Q: How can a nanobody grip a site where oily side chains sit among charged and polar ones, spread over helices, strands and loops? The target is a bacterial DUF4258 domain-containing protein.

Target sequence: MNFRISQHALDEIQRRAIPFNLLKSVLEKPQQIIPEKNGRHAYQSQVDFGSGKFFLLRAIVADDNDPAVVVTVYRTRKIKKYWKTL

Starting nanobody: EVQLVESGGGLVQAGGSLRLSCAASGFDLKYTYTGWYRQAPGKQRVVVASIWTNGYAEYANSVKGRFTISRDNAKNTVYLQMNSLKPEDTAVYYCARIIITQEGWTESWGQGTQVTVSS

Predicted starting complex, target first:
């Protein structure tokens, strides 16, 4: 899938030092895709950022267009808040 | 043409050291996000170390304190100093340049250099 990346998301990727392999993985092979407001989706995966502890990496994607647009990217320890249990 | 050429791999005893080099051509390393990745047999390629344009380095937890990434802008070369090597460090090591823009991302990879650590 092709992605465009908003200027805000570019700034956040650099500012938060999001490793490229994790960014690519969450966008191309997300563990979950959760509906968000305004027709967007959160592409999300539980990942290890190299510390040995797991975080939730979330990319907010406007995927009602081709190419899809990454609106923002962040990590959080609040897995229970966002993670959809099966 | 963008090229990345790794060198410095080989066979080494556990506890030993190696220094990998990645010679870049067709672009300036000082303006790019670059890193070292490795792929063990049957495993996915994973990041080992990365260096940002401002020189900030980040490491996988499994190599912190043992590996050091550095960049020589005059030689347009990035290095990975690997100390205290363990058998689990055995892999093909790749150098990569990643450009992330509003149009997406571009990945450029070297062909890899084999590192084998014997016990």

A: It has to cover the nonpolar groups while leaving the polar ones a partner or access to water. The starting binder gathers Tyr33 and several CDR3 side chains around target Phe20, and forms salt bridges to target Arg4 and Lys24. Every structure and effect described here is computed, not measured. Numbering runs sequentially along each chain, with no antibody scheme.

Q: True or false: the nanobody variant with Q102Y and W105V is predicted to bind less tightly than the start.

A: True, by a wide margin. In the start, binder Gln102 hydrogen-bonds to target Ile5 and Gln7, while binder Trp105 lies against target Phe3, Phe20, Lys24, Leu27 and Glu28. Valine probably cannot cover that patch, but the variant has no reliable pose, and either mutation could be responsible.

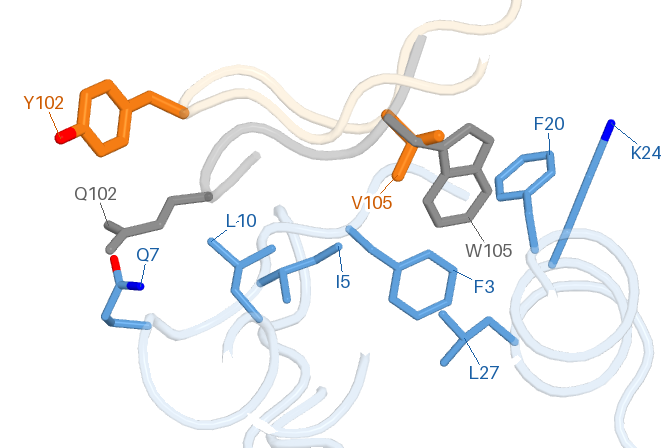
Q102Y and W105V overlaid on the earlier pose near target Ile5, Gln7 and Phe20, with old side chains gray, new ones orange and target residues blue. Here and below, any dashes link polar atoms that lie close in one sampled model; only those that persist from model to model count as bonds in the text.

Q: How should T53D with G104M rank against the start?

A: Far below it in predicted binding. Binder Thr53 only grazes target Gln14, and binder Gly104 grazes target Phe3 and Ile5. The variant cannot be placed with confidence; the added charge or the loss of glycine's compactness might be why.

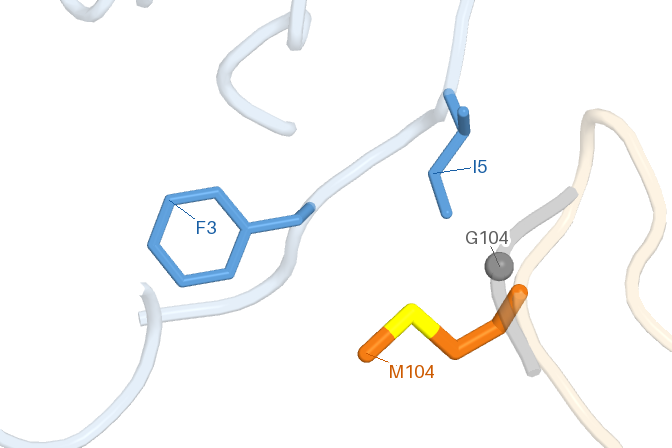
G104M beside target Phe3 and Ile5.

Q: Following Y33F and I98Y, how does the binder compare?

A: It is predicted to bind worse, so the start remains the current lead. Both original side chains rest on target Phe20. One mutation removes a hydroxyl and the other adds bulk, but no dependable pose shows which matters.

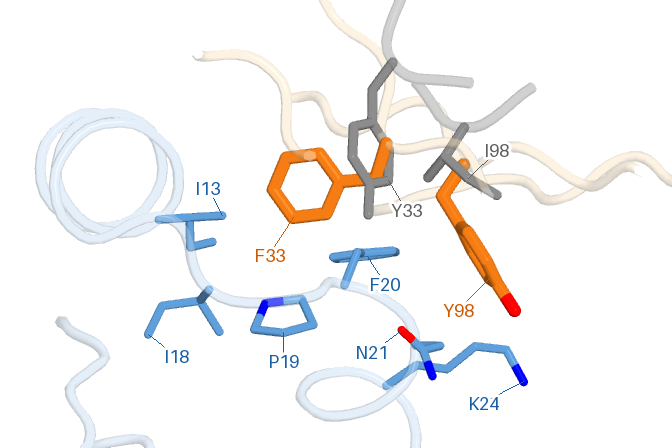
Y33F and I98Y near target Pro19, Phe20, Asn21 and Lys24.

Q: What's the binding outcome of L29F?

A: A predicted improvement, making this the current lead. Neither residue at this CDR1 position steadily touches the target. However, binder Tyr31 gains hydrogen bonds to target Gln7 and Asp11, while binder Gln102 and Trp105 lose some packing. Phenylalanine may act indirectly by repositioning its loop.

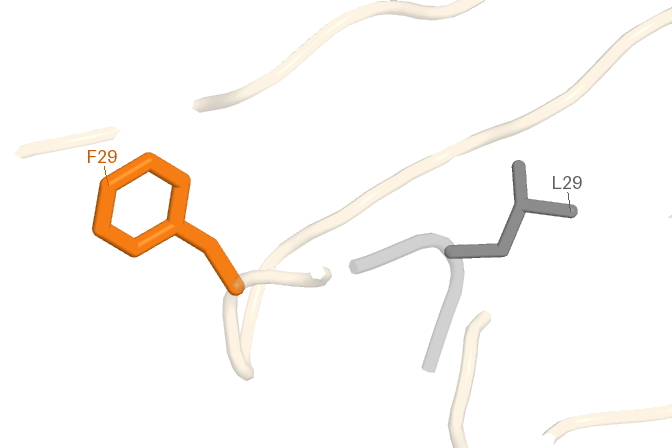
L29F with the old binder overlaid on the new pose and no target residue close enough to draw.

Q: Does E58N make the binder less effective?

A: No, it is predicted to be about equally effective, and the current lead stays. Binder Glu58 in CDR2 brushes target Ala17 and Pro19. Asparagine hydrogen-bonds to that alanine's backbone, but a new bond may only repay the cost of displacing water.

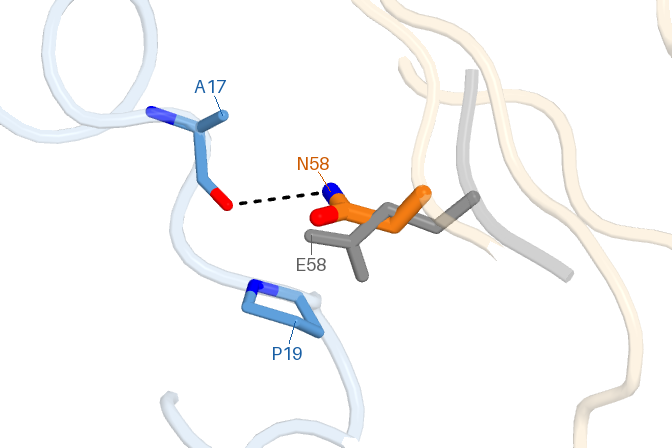
E58N beside target Ala17 and Pro19.

Q: Would ordering W105F give me a better binder?

A: No, a worse one is expected. Tryptophan covers target Phe20, Lys24 and Leu27. Phenylalanine keeps Phe20 but trades the others for target Ile5 and Leu23, suggesting that the larger ring's reach matters.

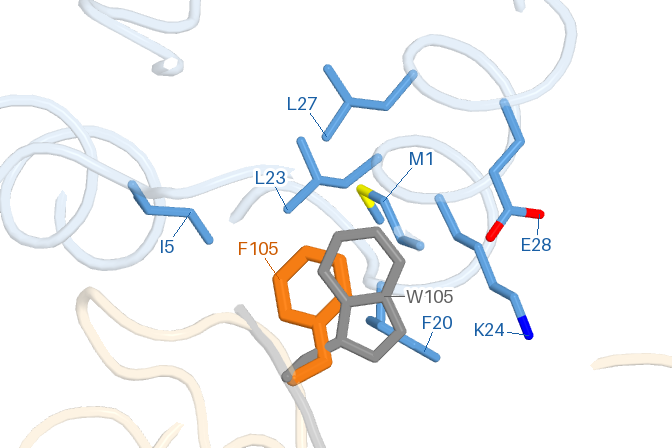
W105F among target Ile5, Phe20, Leu23, Lys24 and Leu27.

Q: True or false: I100P weakens predicted binding.

A: True, and greatly. Binder Ile100 in CDR3 sits against target Leu10, whereas the proline variant has no trustworthy placement. Proline restricts the backbone and removes its amide hydrogen, which could distort the loop.

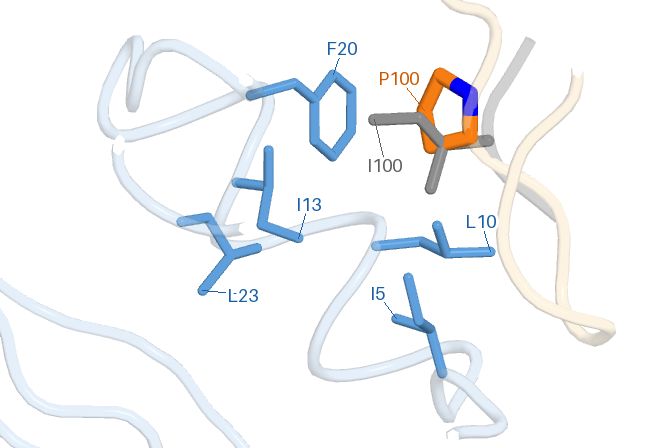
I100P near target Ile5, Leu10, Ile13 and Phe20.

Q: Where does Q102L with E103S rank against the current lead?

A: Far below it, by prediction. Binder Leu102 keeps the backbone hydrogen bond to target Ile5 but loses the bond to target Gln7. Binder Ser103 gives up the salt bridge to target Arg4. Leucine's new packing apparently cannot offset these combined polar losses.

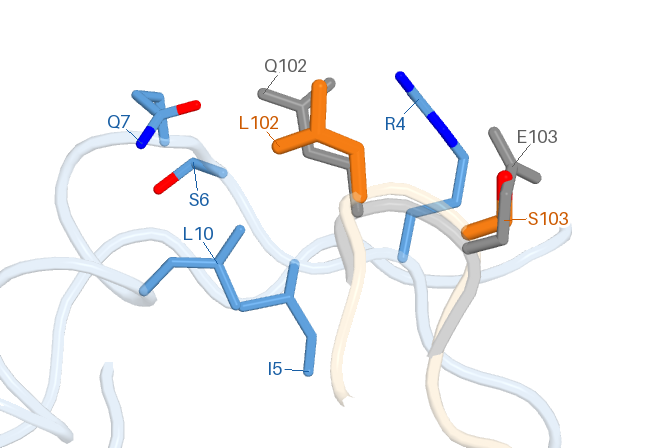
Q102L and E103S near target Arg4, Ile5 and Gln7.

Q: After I98Y and I100L, how does binding compare?

A: It is predicted to be far better, and both mutations join the current lead. Binder Tyr98 retains target Phe20 and reaches Lys24. Binder Leu100 touches target Ile5, Ile13 and Phe20 as well as Leu10, so its different branching seems to suit this hydrophobic patch. Binder Tyr33 also gains a hydrogen bond to target Asn21, and binder Trp52 to the target's Ile18 backbone. Since I98Y fares worse alongside Y33F, its value may depend on its neighbours; neither mutation earns sole credit.

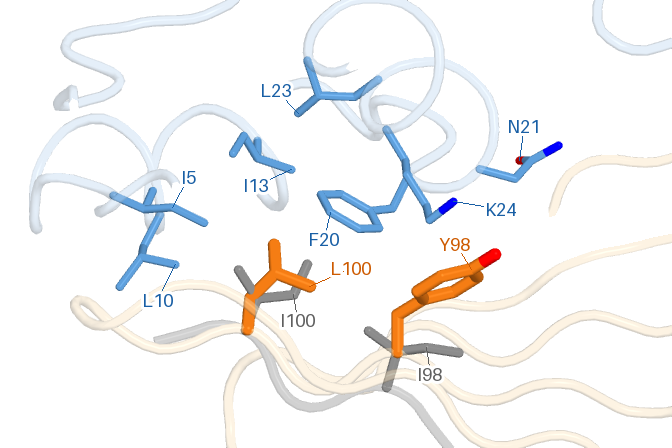
I98Y and I100L among target Ile5, Leu10, Ile13, Phe20 and Lys24.

Q: What comes of Y56G with E58N?

A: Predicted binding improves, and both are carried forward. Binder Gly56 gives up most of tyrosine's contact with target Ala17. Binder Asn58 bonds to that alanine's backbone and stays against target Phe49, dropping the salt bridge that glutamate by now makes to target Arg75. Binder Thr53 also loses a bond to target Gln14, so contacts alone don't explain the gain. E58N alone is neutral in an earlier lead, which points to glycine or the changed context.

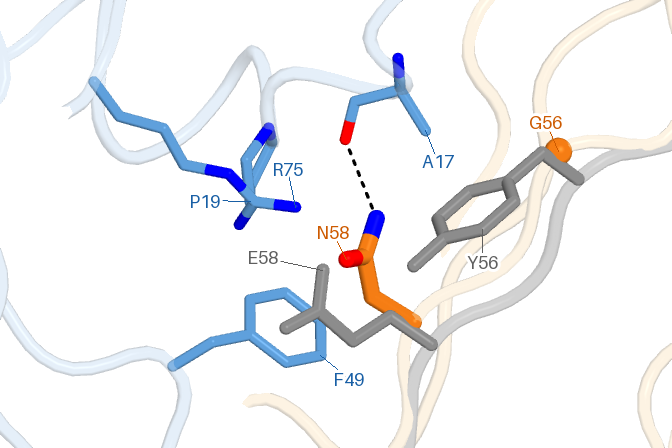
Y56G and E58N near target Ala17, Pro19, Phe49 and Arg75.

Q: Do Y31K and T101Y render the binder less effective?

A: Yes, much less, in the prediction. Binder Tyr31 hydrogen-bonds to target Gln7 and Asp11; lysine substitutes a salt bridge to Asp11. Binder position 101 hardly meets the target either way, and packing on target Phe49 disappears. Pairing charges does not appear to make up for the losses.

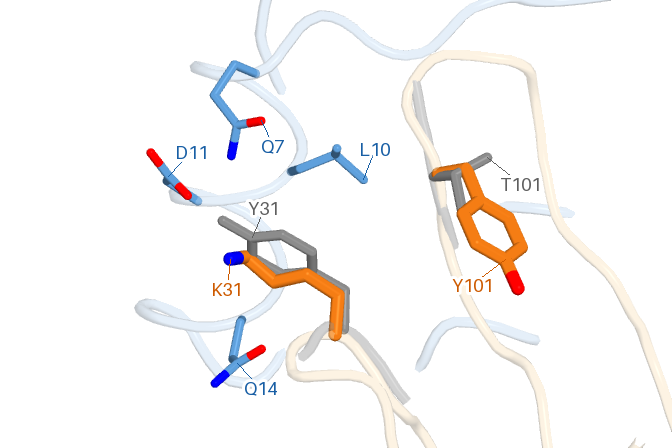
Y31K and T101Y with target Gln7, Leu10, Asp11 and Gln14.

Q: Would D28I with A57T be a better binder to order?

A: No, an equivalent one is predicted, so neither mutation is kept. These CDR1 and CDR2 positions make no lasting target contact before or after, which plausibly explains their tolerance.

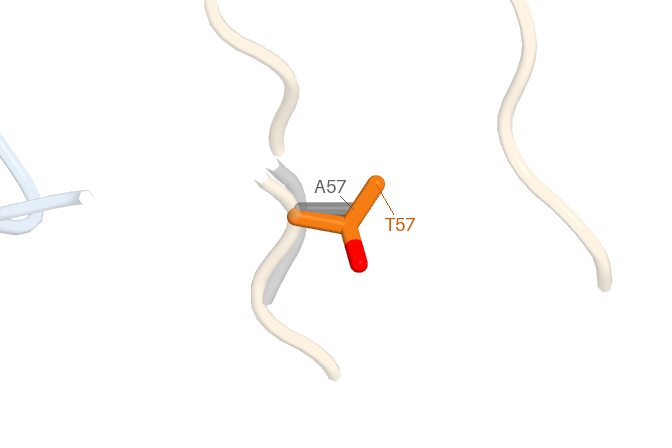
A57T, with no target residue near enough to show.

Q: True or false: T101Y with W105Q lowers computed affinity.

A: True, sharply, and no convincing pose emerges. Binder Thr101 only skims the target, but binder Trp105 covers target Phe3, Phe20, Lys24 and Leu27. Polar glutamine seems a poor match there, though T101Y, present in another poor variant, may contribute.

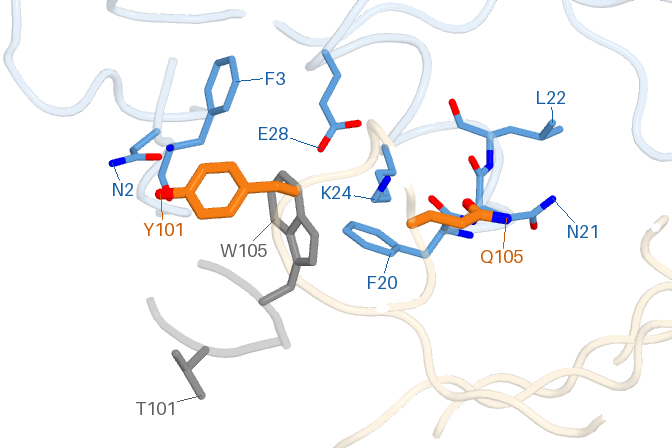
T101Y and W105Q overlaid on the earlier pose near target Phe3, Phe20 and Lys24.

Q: How should Y33M be ranked?

A: Below the current lead in predicted binding. Methionine still touches target Pro19 and Phe20 but loses tyrosine's packing and hydrogen bond with target Asn21. Contact with target Phe49 also goes. The position seems to want a ring with a polar tip.

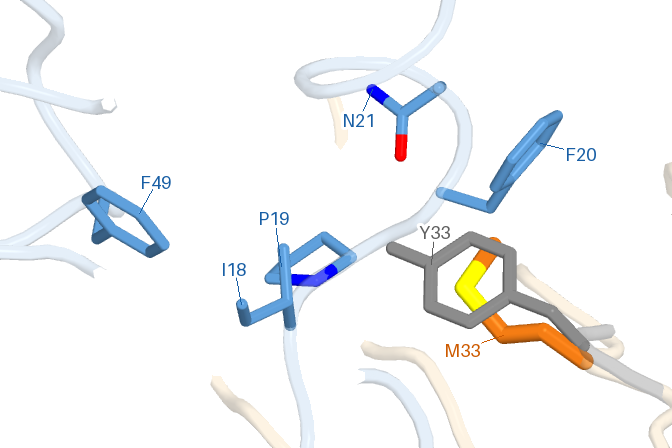
Y33M near target Pro19, Phe20, Asn21 and Phe49.

Q: Following N54H, how does the binder fare?

A: Modelled binding is worse. Histidine keeps asparagine's contact with target Gln14 and adds a hydrogen bond to its backbone. Yet binder Val47, Ser50 and Asn58 all come off target Phe49, so accommodating the ring may shift the binder.

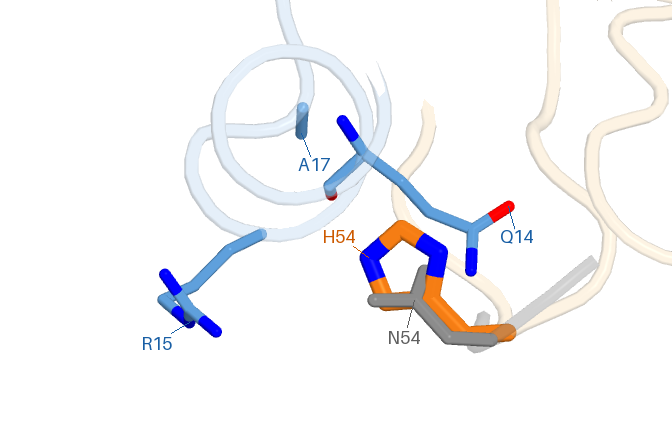
N54H beside target Gln14, Arg15 and Ala17.

Q: What's the outcome of Y98P with E107M?

A: A large predicted reduction, with no reliable pose. Binder Tyr98 lies against target Phe20 and Lys24, while binder Glu107 only brushes that lysine. Proline plausibly costs both packing and loop shape, although its effect isn't isolated.

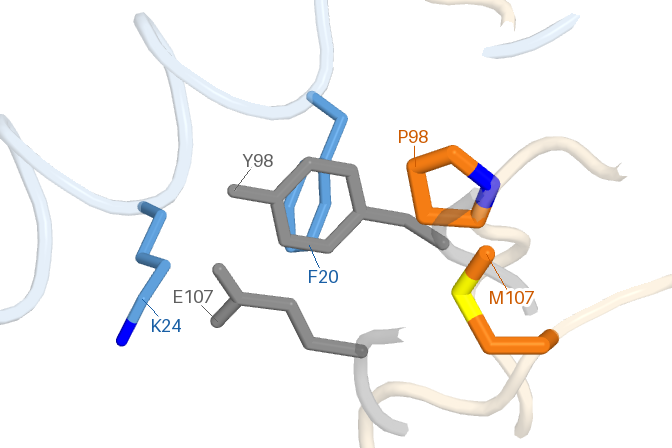
Y98P and E107M beside target Phe20 and Lys24.

Q: Do S50N and W52I make binding less effective?

A: Yes, far less, as modelled. Binder Trp52 spans target Ile13, Gln14, Ala17 and Phe20 and bonds to the target's Ile18 backbone. Isoleucine, smaller and lacking a side-chain donor, keeps only Ala17. Binder Asn50 also loses serine's contact with target Phe49, so both mutations may hurt.

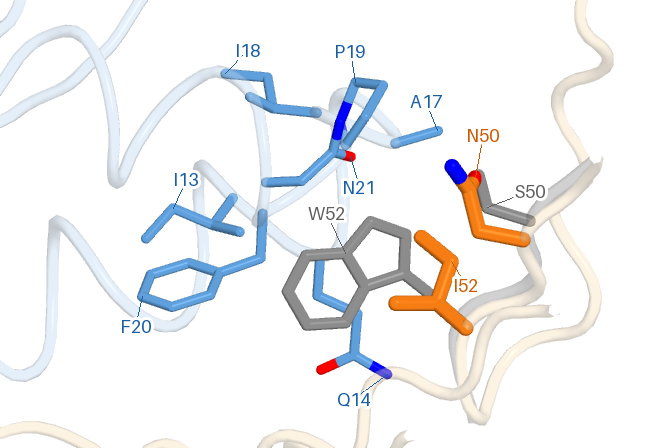
S50N and W52I near target Ile13, Ala17, Ile18 and Phe20.

Q: Would ordering N54L with T101M get me a better binder?

A: No, the prediction is a worse one. Binder position 54 still rests on target Gln14, and position 101 still grazes target Ile5 and Leu10, so local contacts explain little. Binder Lys64 gains a bond to the target's Gly50 backbone, but packing on target Phe49 is again lost, perhaps the greater cost.

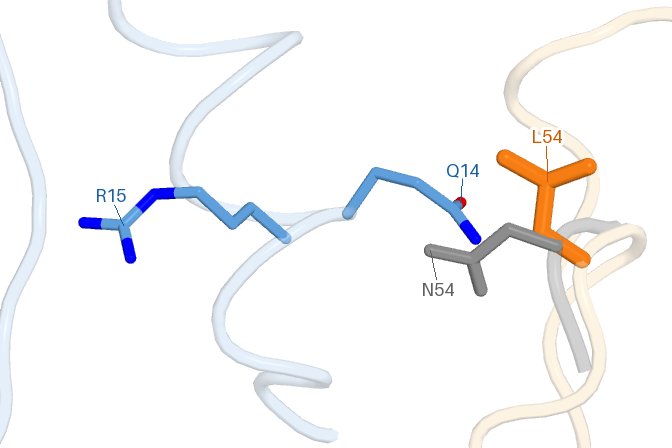
N54L beside target Gln14 and Arg15.

Q: Which design is best overall?

A: The one carrying L29F, Y56G, E58N, I98Y and I100L. It has a confidently modelled interface and is predicted to bind far better than the start.

Its sequence: EVQLVESGGGLVQAGGSLRLSCAASGFDFKYTYTGWYRQAPGKQRVVVASIWTNGGANYANSVKGRFTISRDNAKNTVYLQMNSLKPEDTAVYYCARYILTQEGWTESWGQGTQVTVSS

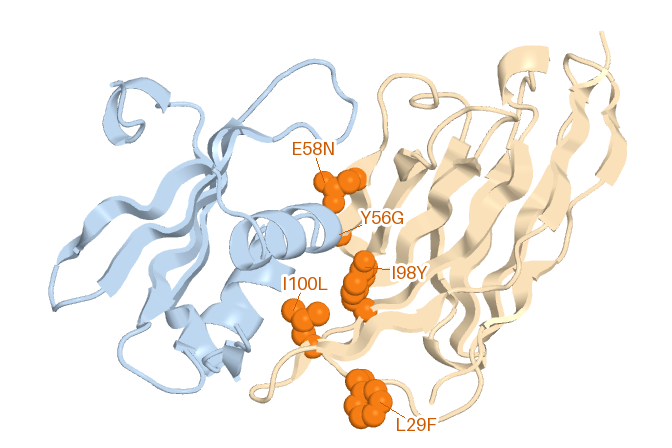
The whole final complex, with the target pale blue, the binder pale orange and side chains that differ from the start as orange spheres.

Q: What does this target want from a binder?

A: The predictions favor surrounding target Phe20 with large aromatics at binder positions 33, 52, 98 and 105, plus leucine at 100 for the adjoining hydrophobic patch. They also favor specific polar partners: binder Tyr31 for target Gln7 and Asp11, binder Tyr33 for target Asn21, binder Gln102 for target Gln7, and binder Glu103 for target Arg4. Binder Trp52, Asn58 and Gln102 hydrogen-bond to the target's backbone. Phenylalanine is preferred at binder position 29, despite making no steady contact, as is glycine at 56 when paired with Asn58.

The predictions argue against shrinking the binder's interface aromatics, putting proline at 98 or 100, or replacing Gln102 and Glu103 together with leucine and serine. Bulkier residues at 54 also look unfavorable, and several weaker variants lose packing on target Phe49, so weigh any new contact against what it costs elsewhere.